# Nanobody design against an HRDC domain-containing protein from Thermodesulfobacteriota

Target sequence: MTIQFKFFQIPITQAAESETELNTFLRSVRVLTIHKEFVNQGENSLWCLAVEYMPQAGEKDFKKGENRNKTDYREILSQEDFALFVKLRDWRKQAASLEAVPVYTIFTNEQLAAIAQKRTATLSDLKTINGVGESRVGKYGDVILKIVGMEKTAETGAQA

Starting nanobody, numbered sequentially along the chain: QVQLVESGGGLVRPGGSLRLSCAASGSISIFGRVGWYRQAPGKQRELVARIILGVITNYADSVKGRFTISRDNAKNAVYLQMNSLKPEDTAVYYCNAGIDDRPDYNYWGQGTQVTVSS

Predicted structure:
């Protein structure tokens, strides 16, 4: 199936109803990417969302190696970077469970791997990760930086 | 709906060089990973090189030091520079782009033939 797009407009004055419609749709499809733009027009301000998705028709069972070109980050990342990547994935799993959302709506594996390799130390560094914008930096940035900072401390201690 | 188009394949003598290009009909930045695979006759398709979010690179052992993957943001394209080519590099080379967490969000090009022959 081809990639599909659905567009939402979430007015600041009617956000709750539009949010319910958006979230119902997100649960019904396989979301690829959500592009969002704030359009500032005073009381007519709104969020414009373009949801890239796959229809849920005929999803194959991809367990047990069906995803053959999936990235094995243990083979790609250094041992230290992979340890951080695993901690970030563990955090992501917990956050996704609490918010009842798929893990990739928080960060993709690729984004977490890039965070681990770059050892992003500032909110500005997080924004340089492709696909990571103000909303996710604002929501998750401090936790990410804490996890990265804790891992750097452990690595420095092990060096001694 | 994203279409990936490879170019730059051809016939080259051993020791020669080729540069493969992969261009996307949409923005390639929506993918977490982009890479090159190859398939020789009678063999399984194998990873050659991969770039993740523009900074993490991953190469097959058989091509390390000879091949370089790169990205040109201005041209929305990914390249594979292949140097010191050997007859065993003969294969169809495929561009691939995807996101690990979305297996059905995984696109392949049609392939470009690379033949290394004296």

All structures and outcomes described here came from computed predictions of the interface, and none from measurement.

1. The paired mutations L53M in CDR2 and Y107R in CDR3 were computed to be strongly favorable relative to the starting nanobody. The starting design could not be placed reliably on the target, whereas this variant settled into a defined pose. Its M53 lay against target residues E110, Q111, A114 and N130, while its R107 made no lasting contact. The flexible methionine may have fitted this largely helical surface better than the branched leucine, but the step did not separate the two mutations. Both were carried forward.

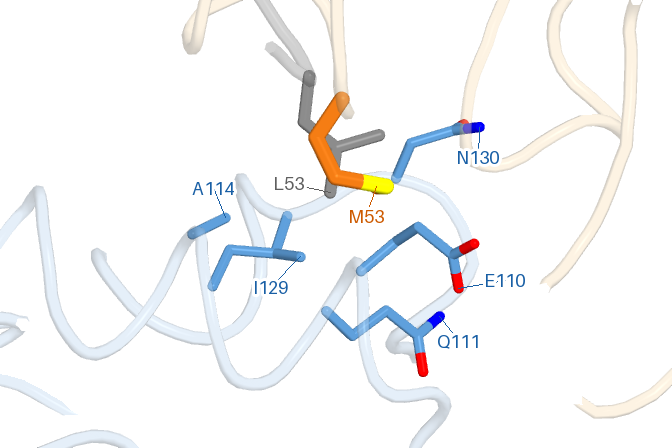
Close-up of L53M, with the old side chain in gray, the new one in orange and target residues E110, Q111, A114, I129 and N130 in blue. Throughout, dashed lines are the polar contacts of just the one model drawn; the description keeps to bonds found in a majority of the models.

2. S29D, in CDR1, was computed to be favorable compared with the best design so far, and it was kept. Serine and aspartate both formed a hydrogen bond to target N130 through their own backbone, which does not call for a particular side chain. The mutation added a negative charge but no new interaction, so the contacts did not explain the gain.

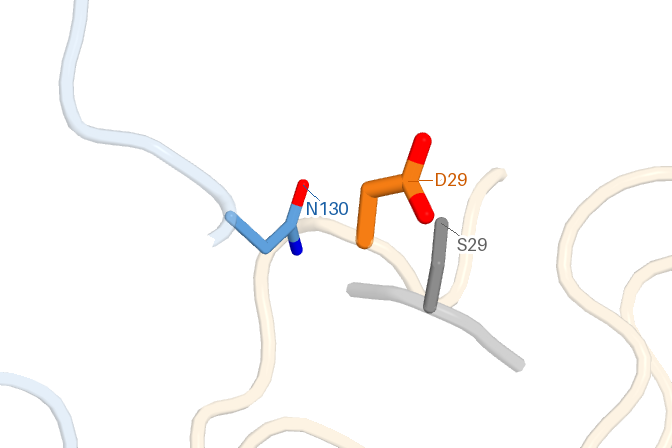
Close-up of S29D with target residue N130.

3. Combining G54N in CDR2 with the reversion R107Y in CDR3 was computed to be strongly unfavorable. Neither position held a stable contact with the target before or after, yet the pose moved. Binder R33 lost its hydrogen bond to the backbone of target N69, and binder D100 no longer rested against target T71 and N109. Binder V55 reached target K118, while binder D101 gained a hydrogen bond to the backbone of target N109 but came near the like charge of E110. This rearrangement may account for the loss, although it could not be traced to either mutation alone. The step 2 design remained the best so far.

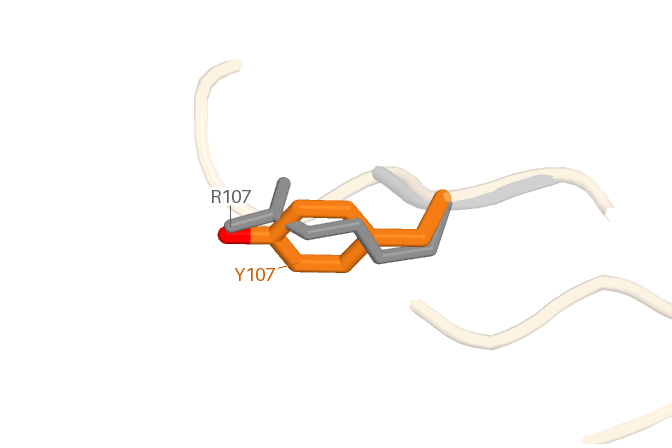
Close-up of R107Y, with the old binder laid onto the new pose and no target residue near enough to be drawn.

4. R50I in CDR2 and D100Y in CDR3 were together computed to be strongly unfavorable, and both were discarded. Binder R50 had only grazed target T71 and I76. Binder D100 had nestled among target K70, T71, N109 and E110, hydrogen bonding to T71 and N109 through its side chain and to E110 through its backbone. The variant had no reliable pose. A bulky tyrosine probably could not reproduce the bonds of a compact carboxylate, though R50I may also have contributed.

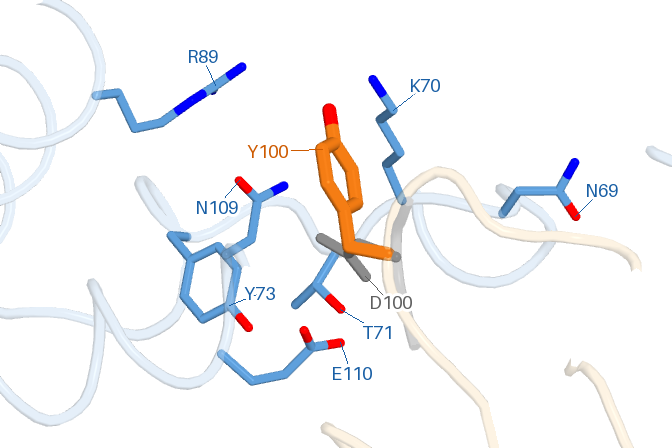
Close-up of D100Y, laid onto the earlier design's pose, with target residues N69, K70, T71, Y73, R89, N109 and E110.

5. This step paired R33H in CDR1 with R50I and was computed to be unfavorable. Binder R33 had formed a salt bridge with target E110 and a hydrogen bond to the backbone of target N69. Histidine, shorter and mostly uncharged, offered only a hydrogen bond to E110. Binder position 50 still just brushed target T71 and I76. As the pose shifted, binder I52 met target I76 and binder D100 bonded to target Y73, while binder W108 left target F62. The missing salt bridge was a plausible cause, and neither mutation was kept.

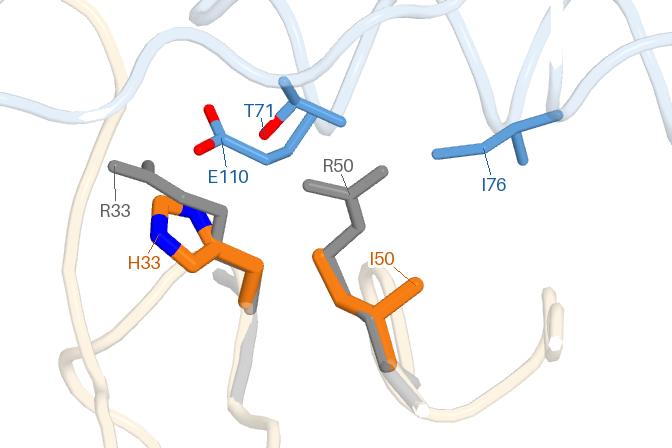
Close-up of R33H and R50I, with the old binder laid onto the new pose, showing target residues T71, I76 and E110.

6. When R33H was combined with G54N, the result was computed to be strongly unfavorable. Histidine again replaced the arginine's links to target N69 and E110 with just a hydrogen bond to E110, and binder N54 made only glancing contact with target N130. In the altered pose, binder D29, I52 and D100 lost contacts with target N130, Y73 and K70, respectively. A new hydrogen bond from binder R50 to target T71, and packing of binder V55 against target Q117 and K118, apparently did not compensate. The best design so far was unchanged.

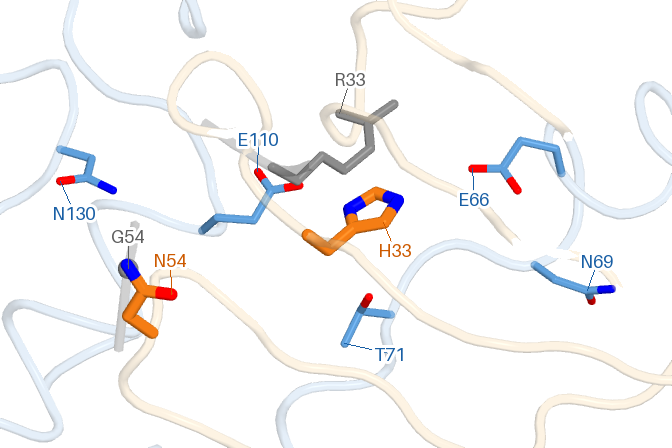
Close-up of R33H and G54N with target residues E66, N69, T71, E110 and N130.

7. The neighboring CDR2 mutations M53V and G54N were computed to be favorable. Binder M53 had lain against target E110, Q111, A114 and N130, whereas the smaller valine sat against E110, Q111 and I129. Where glycine had made no stable contact, N54 now hydrogen bonded to the backbone of target T128 and N130 and leaned on I129 and N130. Binder D29 lost its backbone bond to N130. Since G54N had appeared in unfavorable pairs while M53 was present, shortening residue 53 may have let the asparagine amide reach the target backbone, although neither mutation was tested alone. This variant became the best design so far.

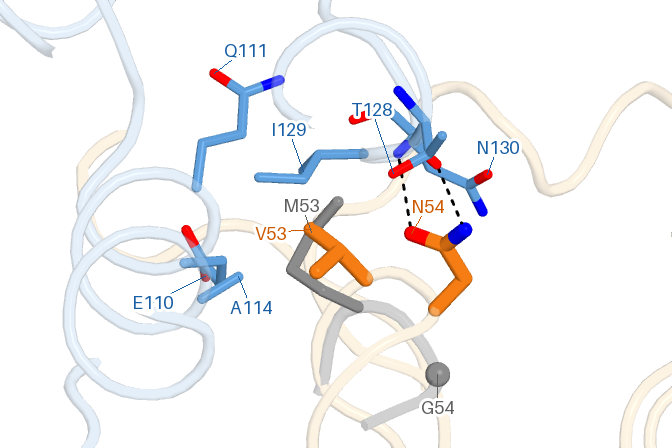
Close-up of M53V and G54N with target residues E110, Q111, A114, T128, I129 and N130.

8. Introducing I56V in CDR2 along with D100V in CDR3 was computed to be strongly unfavorable, so neither was retained. No dependable pose emerged. Binder I56 had rested on target A113 and Q117, and valine shortened its reach. At binder position 100, valine was close to aspartate in size but could not form its side-chain hydrogen bonds to target T71 and N109. As in step 4, those bonds may have mattered more than relief from the nearby negative charge of target E110.

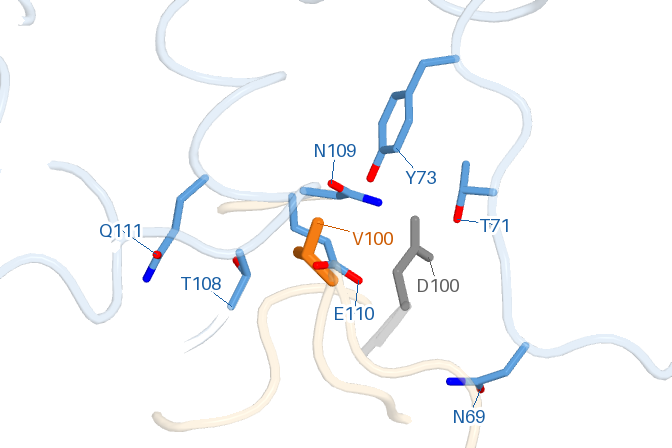
Close-up of D100V, laid onto the earlier design's pose, with target residues N69, T71, Y73, T108, N109, E110 and Q111.

9. R50N in CDR2, made together with N106M in CDR3, was computed to be unfavorable. Binder position 50 lost its marginal contact with target T71 and I76, while M106 settled against target N69, which the asparagine had only skimmed. These small changes did not clearly explain the result. Removing a positive charge may have played a part, but that was not isolated. The step 7 design stayed in place.

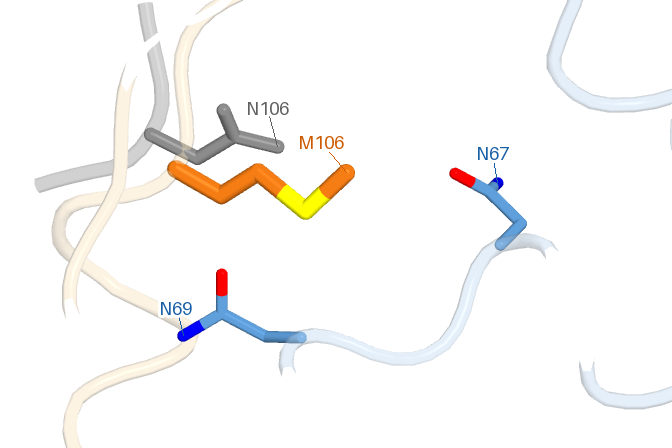
Close-up of N106M with target residues N67 and N69.

10. On its own, I56T in CDR2 was computed to be strongly unfavorable, and it was dropped. Isoleucine had covered A113 and Q117 on a target helix, whereas threonine lay against target I76 in a displaced pose. Binder R33 lost a hydrogen bond to target N69, and binder I52 and V53 came away from target Y73 and E110, respectively. In exchange, binder D29 and V53 reached target N130, and binder V55 reached target A113. The larger, nonpolar isoleucine seemed to help hold CDR2 in register on this helix.

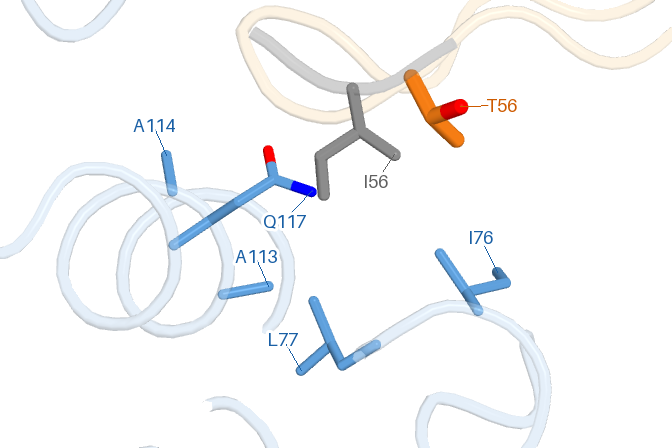
Close-up of I56T with target residues I76, L77, A113, A114 and Q117.

11. The single CDR3 mutation R102Y was computed to be strongly unfavorable. Binder R102 had lain against target Y104, and with tyrosine in its place the nanobody could not be positioned with confidence. Arginine's flat, charged end suits an aromatic ring, and it may also have balanced the aspartates in its own loop. The lost packing did not by itself explain so large an effect. Arginine was retained.

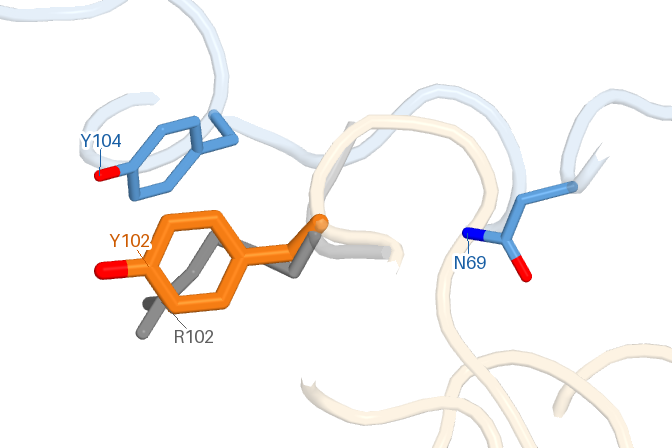
Close-up of R102Y, laid onto the earlier design's pose, with target residues N69 and Y104.

12. A variant carrying I56L in CDR2 and I99D in CDR3 was computed to be strongly unfavorable and was set aside. Leucine preserved the contacts with target A113 and Q117 and added L77. Binder I99 had touched target T108 and made a backbone hydrogen bond to target N69, but aspartate did neither and brought a negative charge close to target E110. The pose changed, costing binder D100 its bonds to target N69 and N109, and binder D101 its salt bridge with target K70. The contacts pointed toward I99D as the likelier cause, without clearing I56L.

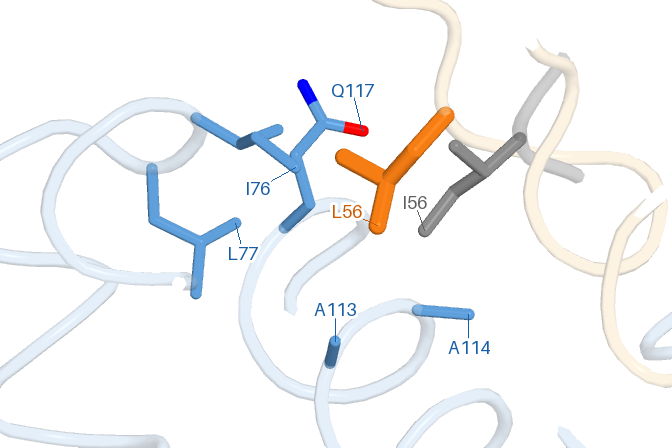
Close-up of I56L with target residues I76, L77, A113, A114 and Q117.

13. Together, V53A in CDR2 and D100P in CDR3 were computed to be strongly unfavorable. The prediction gave no trustworthy pose. Alanine offered less surface to target E110, Q111 and I129 than valine had. Proline lacked both the carboxylate and the backbone NH of aspartate and would be expected to constrain the loop, so it probably disrupted the hydrogen bonds around binder position 100. Neither mutation was carried forward.

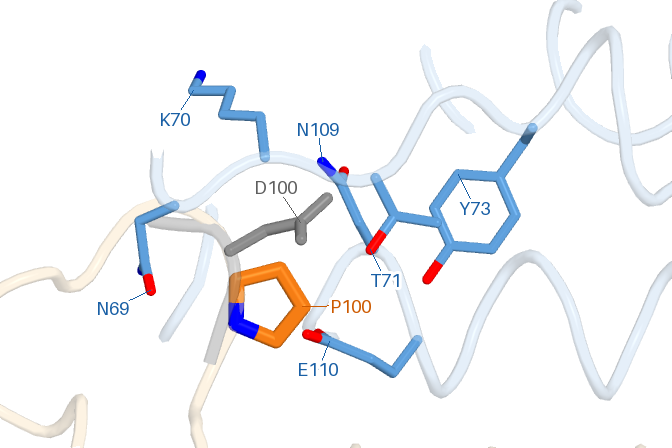
Close-up of D100P, laid onto the earlier design's pose, with target residues N69, K70, T71, Y73, N109 and E110.

14. The CDR2 pair R50Y and N54E was computed to be strongly unfavorable, leaving the best design so far unchanged. The variant found no well-defined position on the target. Binder N54 had hydrogen bonded to the backbone of target T128 and N130, and glutamate, being longer and unable to donate such bonds, was probably a poor substitute. A rigid tyrosine at binder position 50 might also have crowded target T71 and I76, and the two effects could not be separated.

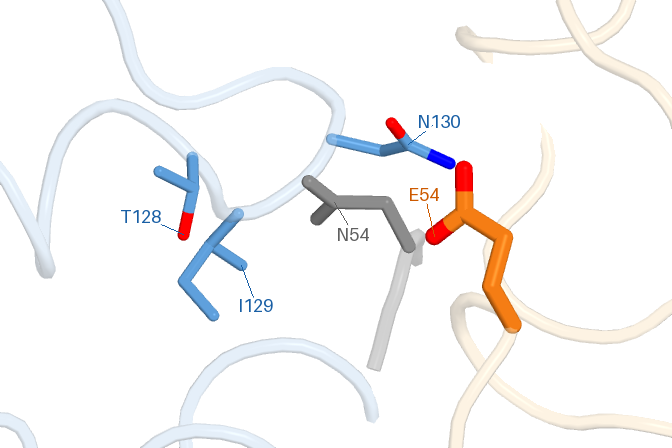
Close-up of N54E with target residues T128, I129 and N130.

15. I52V, in CDR2, was computed to be unfavorable and was not adopted. Isoleucine had contacted both Y73 and E110 of the target. Valine, shorter by one carbon, kept only E110, and the pose moved. Because the mutation was made alone, it suggested that the extra reach toward the aromatic ring of Y73 helped seat the loop.

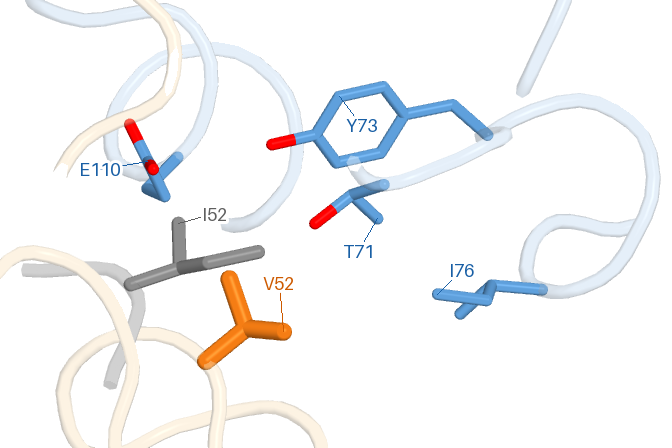
Close-up of I52V with target residues T71, Y73, I76 and E110.

The best design overall came from step 7 and differed from the start by S29D, L53V, G54N and Y107R. It was computed to be far more favorable than the starting nanobody, with a confidently predicted interface.

Final sequence: QVQLVESGGGLVRPGGSLRLSCAASGSIDIFGRVGWYRQAPGKQRELVARIIVNVITNYADSVKGRFTISRDNAKNAVYLQMNSLKPEDTAVYYCNAGIDDRPDYNRWGQGTQVTVSS

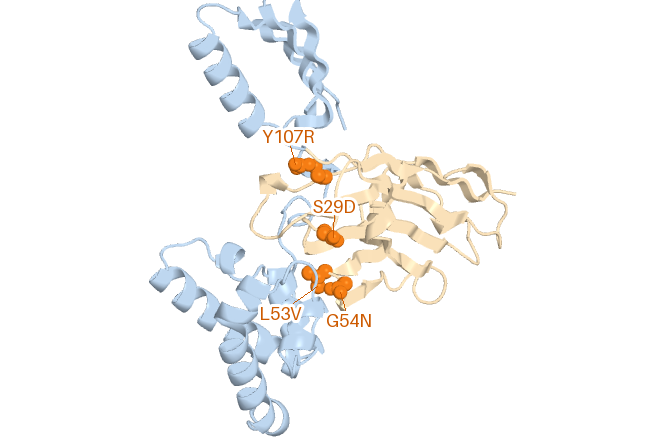
The whole final complex, with the target in pale blue, the binder in pale orange and the side chains that differ from the start as orange spheres.

The predictions favored a binder with a polar anchor in CDR3. Binder D100 linked the target's N69 to T71 loop with N109 and E110, supported by the long, positive R33 from CDR1, which paired with target E110. Around this anchor, nonpolar I99 met target T108, acidic D101 paired with target K70, and R102 lay against target Y104. In CDR2, the favored arrangement had isoleucine at 52 for target Y73, isoleucine at 56 for target A113 and Q117, and a compact V53 beside an N54 that bonded to the target backbone. Binder framework residues Q44 and R45 also contacted target F62 but were never varied, and the contacts did not explain what the retained D29 and R107 contributed.

The clearest predicted changes to avoid were I56T, R102Y and, less severely, I52V, since each was tested alone. Paired mutations also argued, with less certainty, against replacing D100, R33 or even the lightly engaged R50, against acidic side chains at 54 or 99, and against introducing N54 while methionine occupied position 53.